# Designing a minibinder against the RimM PRC barrel domain

The site on the PRC barrel domain of ribosome maturation factor RimM from Lactobacillus johnsonii poses a mixed chemical problem. Aromatic and aliphatic side chains sit among charged ones, beside a loop with exposed backbone, so a binder must cover nonpolar surface without stranding polar groups.

Target sequence: EGSYYFKDILNCPVYDAETGEKLGVLENIETPGANDIWEIKPEKGKSFWIPNIESVVKKVDLANKRIEVTLLEGL

Starting binder, 80 residues: SMSLEEELKREIDELLQEYLGPEDARIIEIISELALQAFEGTDDVDAQVEVIRSVIDLPEEFFERLREIFERYMELKRQQ

The two are predicted to dock like this:
């Protein structure tokens, strides 16, 4: 399991791993105990949270400023 | 009147408060919001619970009670 300094990945663009759609930017990270929870802020609309687990966060590419995630069905 | 989603979030918030203290109010709000997202994102109660289990360490009793809440609200959702 990799670790990231918050400043290194905050504001990084986040994309849907399946469709390539830009979902927003990583606005916040919280650590309630087990895995981190990431807050994604879309250009329009309400922020939403995702768990930072392998089934959801598929890729973090700091060099290219690209995070790829797979959302739960219907989100 | 409160929507189904508002009632669900309130029940989960109250459940979390039984296990966490007032200093954890921010985490309680975030986990409650994540639980609502899981409820809206899938009809699979096992998947809903697993989302929460993946981010917070609480006793198994908490997750059993969380499952019961999700099951009740899924039944109410089917009736809409």
């Amino acid at each position: 399991e990799g670790s990231y300094y918050f400043k290194d990945i905050l504001n990084c663009p986040v994309y849907d791993a399946e469709t390539g759609e830009k979902l927003g930017v990583l606005e916040n990270i919280e650590t309630p105990g087990a895995n981190d929870i990431w807050e994604i802020k879309p250009e329009k609309g309400k922020s939403f949270w995702i768990p930072n687990i392998e089934s959801v966060v598929k890729k973090v590419d700091l060099a290219n400023k690209r995070i790829e995630v797979t959302l739960l069905e219907g989100l | 009147s409160m929507s189904l989603e508002e009632e669900l979030k309130r029940e989960i918030d109250e459940l979390l408060q039984e296990y966490l203290g007032p200093e954890d109010a921010r985490i309680i709000e975030i986990i409650s919001e994540l639980a609502l997202q899981a409820f809206e994102g899938t009809d699979d109660v096992d998947a809903q619970v697993e989302v929460i289990r993946s981010v917070i360490d609480l006793p198994e009793e908490f997750f059993e009670r969380l499952r019961e809440i999700f099951e009740r609200y899924m039944e109410l959702k089917r009736q809409q």

All structures and binding outcomes here are computed predictions, not measurements. Mutations are in the binder, and each variant is compared with the parent sequence, the best design up to that point. Initially, binder helix 2 lies across target E30, P32, I37 and W49, while the end of helix 3 meets the loop around target A34 and N35.

## E33->P and E40->K

Predicted binding, given E33->P and E40->K, drops. In helix 2, binder E33 forms a salt bridge with target K46 and rests against W49, while binder E40 has no steady contact. The variant has no reliable pose. Proline may disrupt the helix, though the charge reversal could also contribute.

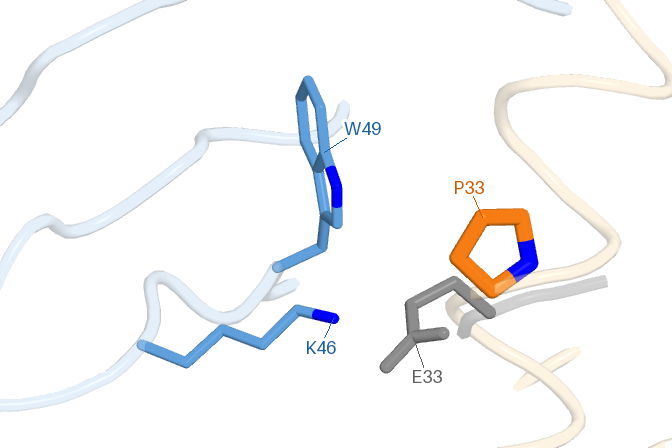
E33->P near target K46 and W49, with the old side chain gray, the new one orange and target residues blue. Only one of the repeated predictions is pictured each time, with dashes for its possible hydrogen bonds; a bond that most other predictions lack is treated as absent in the text.

## I31->H and D57->I

With I31->H and D57->I, the modelled interaction suffers badly. Binder I31 in helix 2 leans on target P32, and loop residue D57 grazes target G33 and A34. No dependable pose emerges. Polar histidine may suit the proline ring poorly, but neither mutation is isolated.

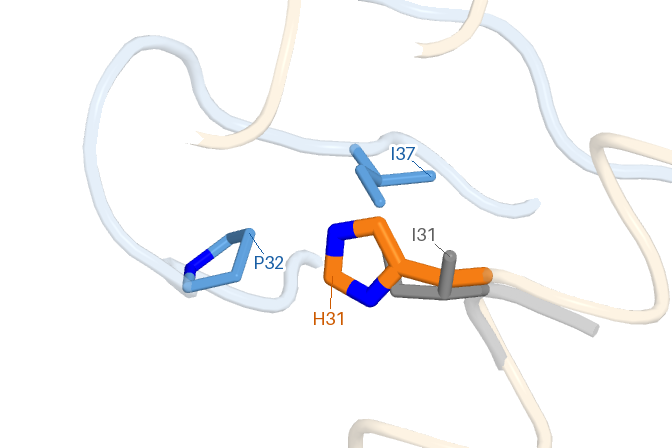
I31->H beside target P32 and I37.

## L34->I

For the binder carrying L34->I, predicted association is less favorable than for the parent. The isoleucine keeps leucine's contact with target W49 and adds I37, but its helix 2 neighbors E33 and Q37 lose their packing against W49. Branching nearer the backbone probably disturbs the fit around the tryptophan.

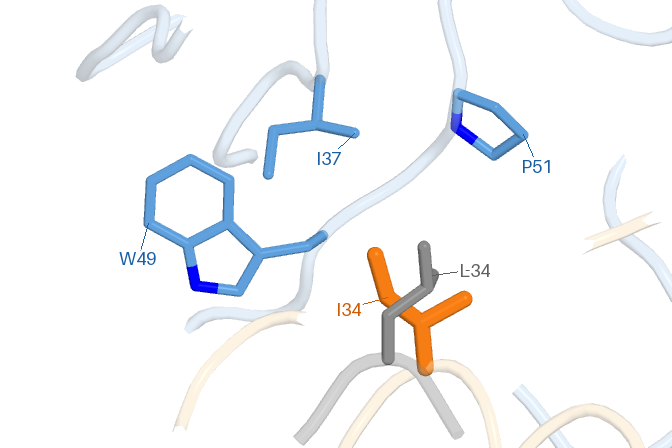
L34->I with target I37, W49 and P51.

## I30->M and G41->V

Adding I30->M and G41->V should make binding much weaker. Binder I30 nestles against target E30, I37 and W49, while G41, later in helix 2, skims target L72, E73 and G74. The variant cannot be placed confidently. Either the longer methionine or the bulkier valine could crowd the interface.

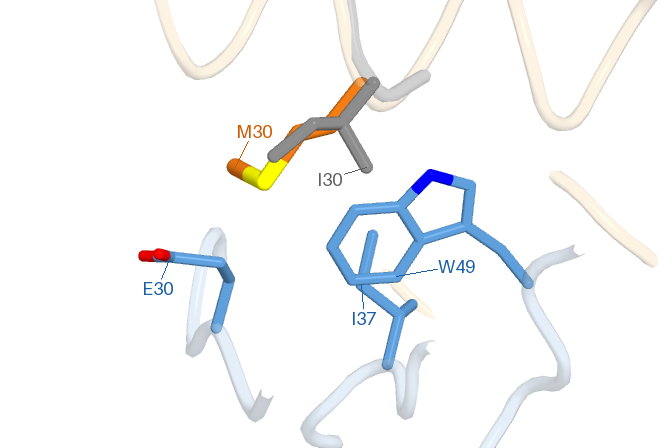
I30->M with target E30, I37 and W49.

## Q37->I and V55->T

Computed binding falls sharply with Q37->I and V55->T. Binder Q37 lies against target F48 and W49 and hydrogen-bonds to the W49 backbone. Binder V55, in helix 3, touches target I37 and P51 and shares a backbone hydrogen bond with A34. No credible pose remains. Isoleucine lacks glutamine's amide and threonine brings a hydroxyl to a nonpolar contact, so either could be responsible.

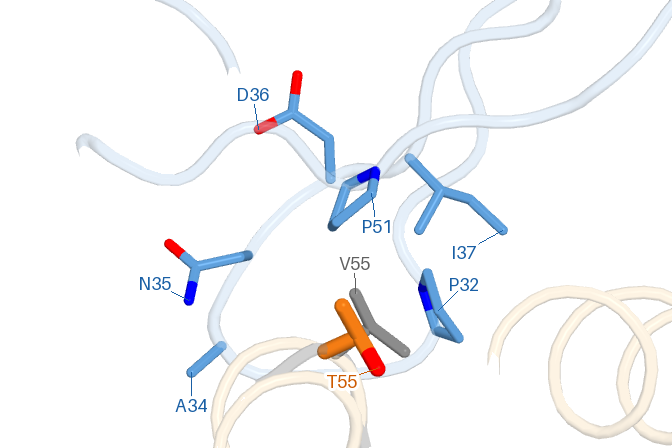
V55->T near target A34, I37 and P51.

## E33->I and T42->R

The predicted interaction is essentially unaffected by E33->I and T42->R. Binder I33 still rests on target W49 but gives up the salt bridge to K46. In the loop, R42 brushes target L72 and E73, where threonine had no steady contact, and binder I56 gains target P32. The salt bridge appears dispensable, unless these gains offset its loss.

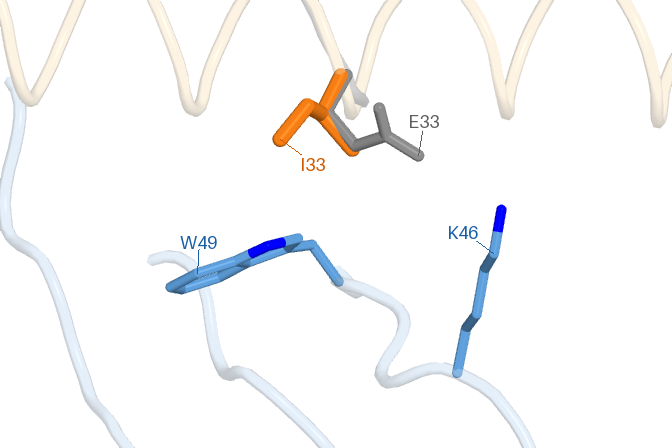
E33->I with target K46 and W49.

## S54->Q

With S54->Q in helix 3, modelled association is less favorable. Glutamine keeps serine's contact with target I53 and some hydrogen bonding to N35, but loses the backbone-to-backbone bond with N35. Binder V55 also loses its bond to target A34, and binder E33 its packing on W49. The larger side chain probably hinders close pairing of the backbones.

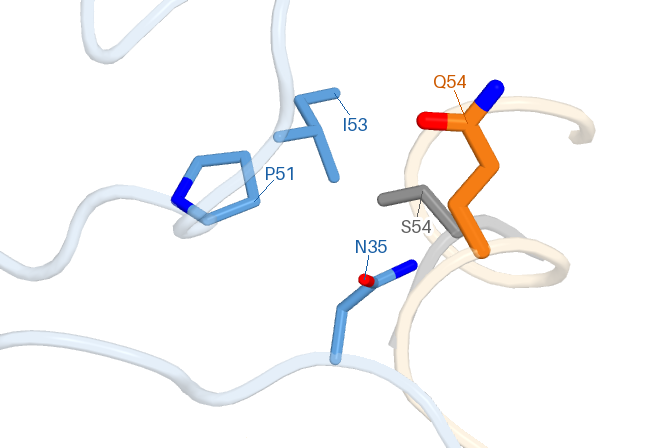
S54->Q with target N35, P51 and I53.

## I27->W and I31->M

Introducing I27->W and I31->M should weaken binding. Both helix 2 positions stay against target P32, and the tryptophan also reaches target E30 and T31. However, binder S54 loses its backbone-to-backbone bond with target N35, suggesting that added bulk displaces the loop.

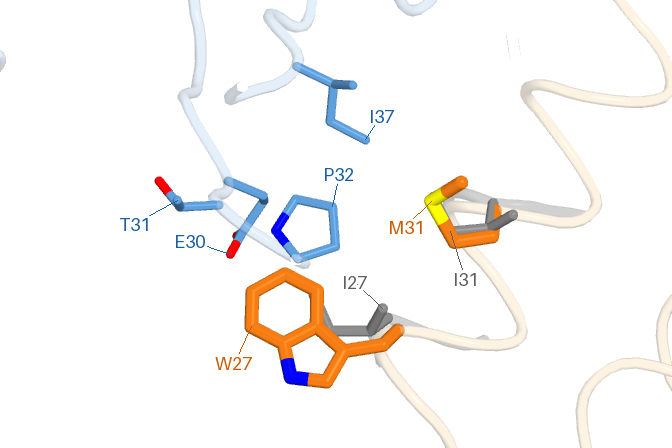
I27->W and I31->M with target E30, T31, P32 and I37.

## V55->D

Predicted binding drops steeply given V55->D alone, and no trustworthy pose is found. Aspartate would put a charge where valine meets the nonpolar target I37 and P51. The likely cost of stripping water from it fits the earlier threonine result.

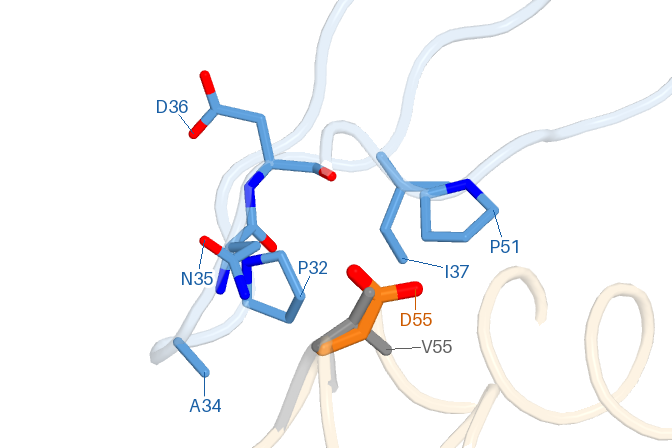
V55->D, laid onto the earlier design's pose, near target A34, I37 and P51.

## I31->L and V51->T

The computed interaction changes little with I31->L and V51->T. Binder L31 only grazes target P32 and I37, where isoleucine sat firmly on P32, but binder V55 gains target P32 and N35, perhaps compensating. Binder position 51, in helix 3, skims target L72 as either residue.

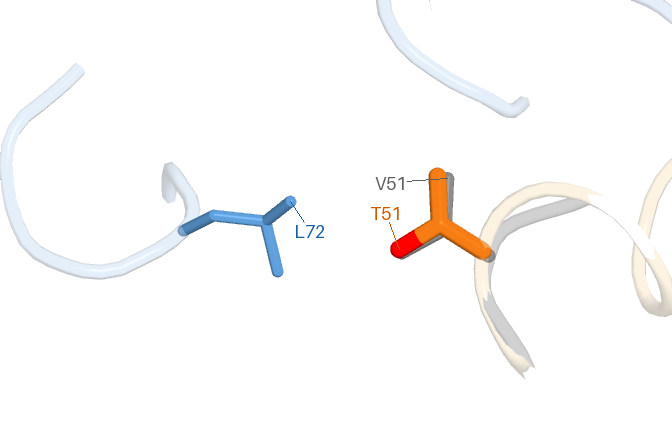
V51->T beside target L72.

## I30->V

For the binder carrying I30->V, predicted association is favored over the parent. Valine retains isoleucine's contacts with target E30, I37 and W49. Binder R26 now also packs against target E30, binder L34 against I37, and binder V55 against P32. Removing one carbon seems to let the helix settle closer. This variant becomes the parent sequence.

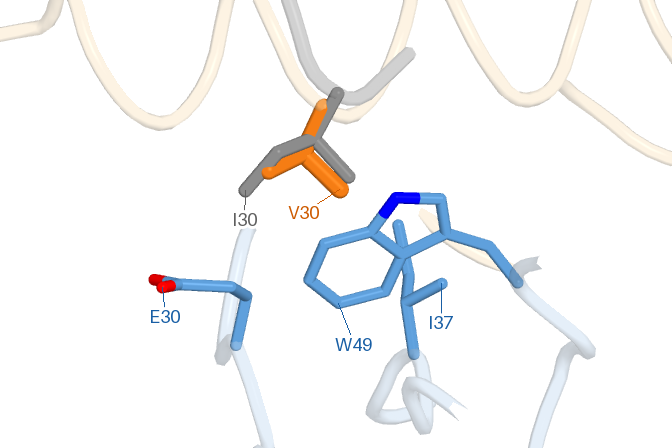
I30->V with target E30, I37 and W49.

## G41->E and I56->V

Adding G41->E and I56->V should make binding weaker. Binder E41, like glycine, only brushes the target's tail, but brings a negative charge near target E73. In the loop after helix 3, V56 merely grazes target P32 and A34, where isoleucine packed against P32. Repulsion and lost packing are both plausible causes.

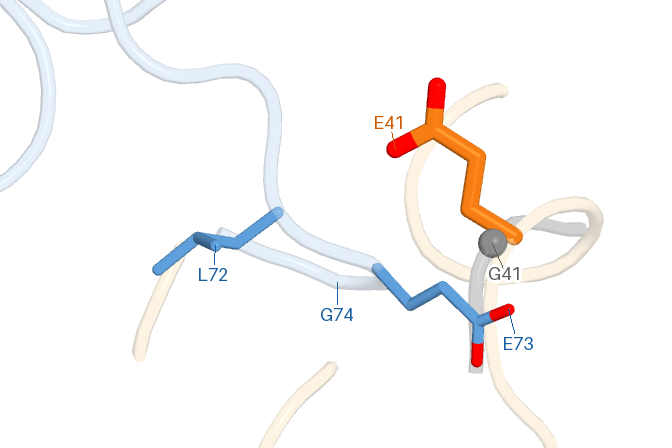
G41->E near target L72, E73 and G74.

## D57->F

Modelled binding stays about level given D57->F. The ring lies on target G33 and A34, whereas aspartate only skimmed A34. Such small residues leave a surface that an aromatic can cover, but the added contact brings no clear gain, and the parent is retained.

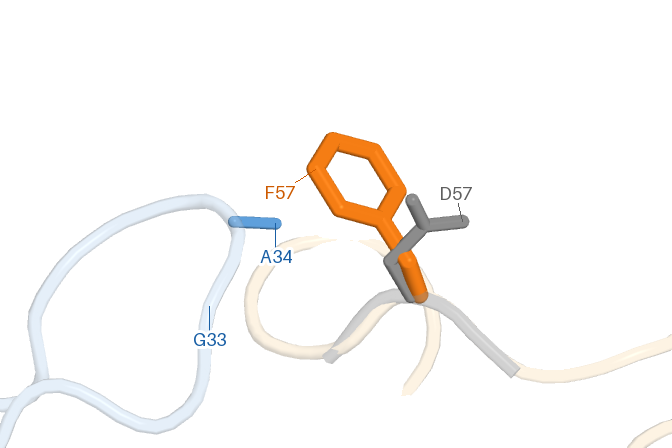
D57->F with target G33 and A34.

## V51->T and I56->V

The predicted interaction suffers with V51->T and I56->V. Binder position 51 has no steady contact before or after. V56 again loosens the hold on target P32, and binder L34 loses target I37. Since V51->T was tolerated in an earlier pair, the shortened residue 56 is the likelier cause.

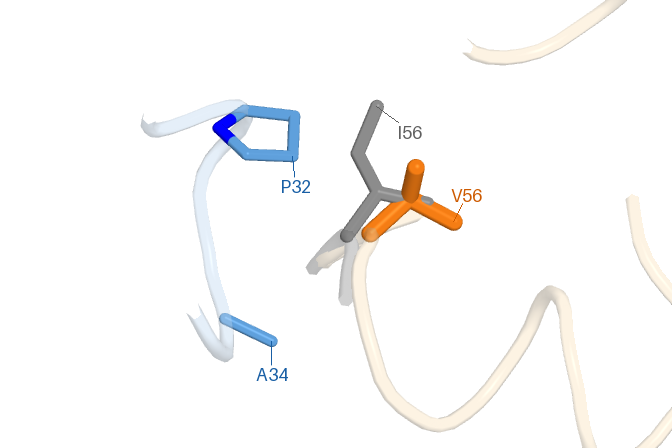
I56->V with target P32 and A34.

## D24->R and D44->N

With D24->R and D44->N, computed association is favored over the parent. Neither loop aspartate had a steady contact. Binder R24 now hydrogen-bonds to the backbone of target P32, N44 brushes target E73, and binder A47 packs against E73. Removing negative charge plausibly suits this acidic target, though the contributions cannot be separated. Both mutations enter the parent sequence.

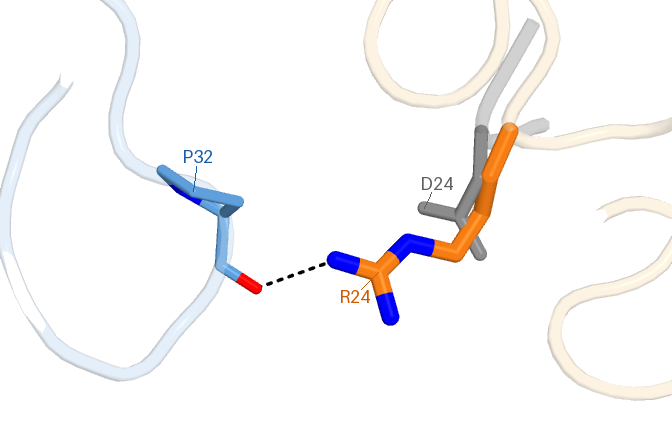
D24->R beside target P32.

## A38->V and D57->F

Adding A38->V and D57->F should tighten binding. In helix 2, V38 extends alanine's light touch on target G74 to L75, while F57 again covers target G33 and A34. Hydrogen bonds appear from binder E33 to target W49 and from binder N44 to target E73. D57->F was neutral on the previous parent, so the gain may reflect valine, the pairing or the new background. Both are carried forward.

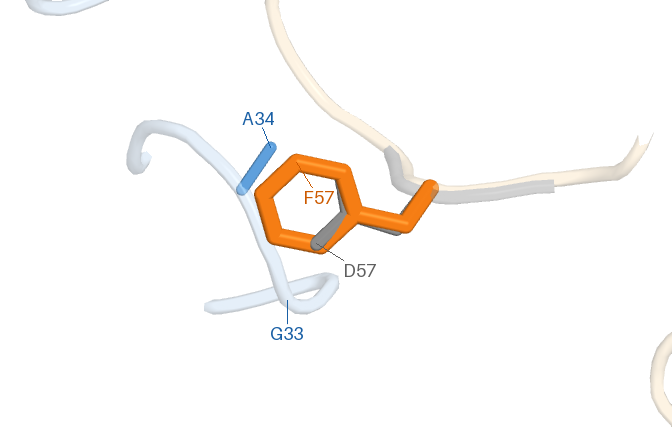
D57->F with target G33 and A34.

## I27->K and A47->F

Predicted binding falls sharply given I27->K and A47->F. Binder K27 keeps isoleucine's contact with target P32 and adds a hydrogen bond to the T31 backbone. In helix 3, F47 meets target L72 instead of alanine's partner E73. Binder N44 loses its hold on E73, and binder V55 loses target P32. The ring may push the tail away, although lysine could share the blame.

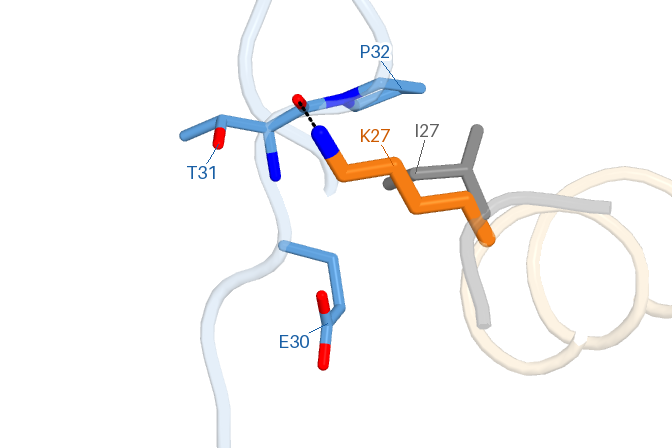
I27->K with target E30, T31 and P32.

## E14->R

The modelled interaction is essentially unaffected by E14->R. Neither side chain at this helix 1 position makes steady target contact, suggesting that charge reversal away from the interface matters little. The parent stays.

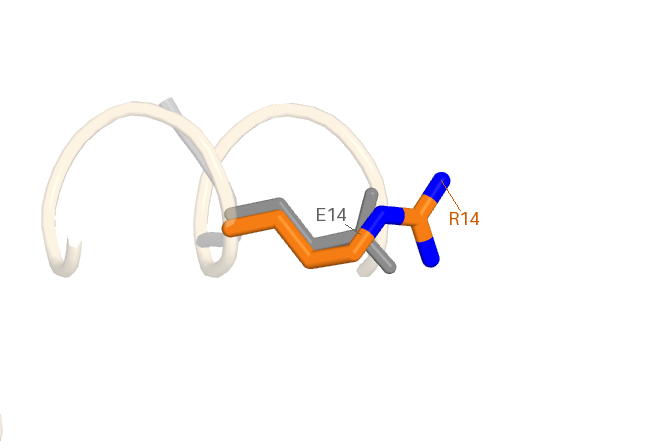
E14->R, with no target residue close enough to be drawn.

## G41->E and I56->V on the current parent

For the binder now carrying G41->E and I56->V, predicted association is strongly disfavored. V56 again slackens against target P32, and E41 grazes target L72, E73 and G74. Binder A47 gains target L75, but binder T42 loses its hydrogen bond to E73 and its packing on E73 and G74. The larger penalty may arise because this parent has more tail contacts to lose.

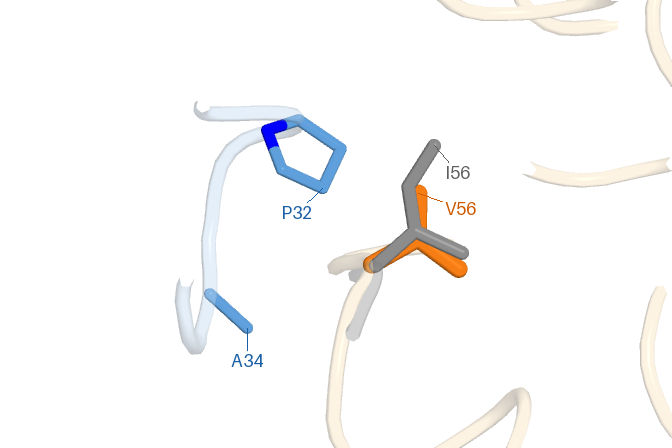
I56->V with target P32 and A34.

## The final design and what the target wants

The best design carries D24->R, I30->V, A38->V, D44->N and D57->F. It is predicted to bind far better than the start, with a confidently modelled interface.

Final sequence: SMSLEEELKREIDELLQEYLGPERARIIEVISELALQVFEGTDNVDAQVEVIRSVIFLPEEFFERLREIFERYMELKRQQ

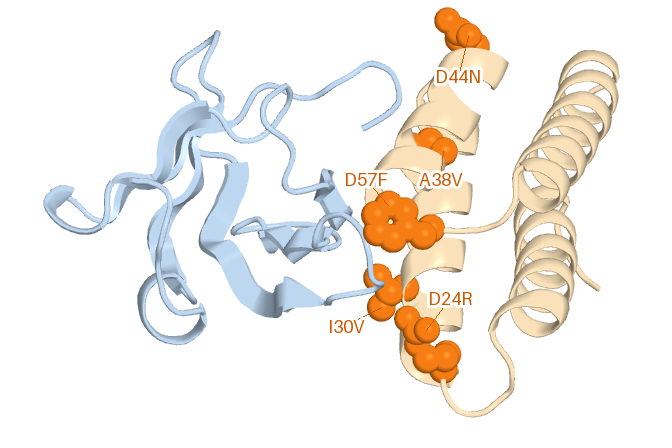
The whole final complex, target pale blue and binder pale orange, with side chains that differ from the start as orange spheres.

The predictions favor a closely fitted nonpolar center. Against target I37, W49 and P51, the binder does best with valine at 30, leucine at 34 and valine at 55. Binder isoleucines 27, 31 and 56 surround target P32, with leucine apparently tolerated at 31. F57 covers target G33 and A34, though it shows no benefit alone.

Polar contacts frame this center. Binder R26 pairs with target E30, Q37 bonds to the target W49 backbone, and a small S54 accompanies backbone pairing with target A34 and N35. Near target E73, the predictions favor neutral hydrogen-bonding residues at binder 42 and 44, with alanine at 47.

They disfavor charge at binder 55, enlarging 54 and isoleucine at 34. Evidence from paired mutations also cautions against shortening 56, proline in helix 2, and added bulk at 27, 41 or 47. An extra local contact is seldom favored when it costs the neighbors theirs.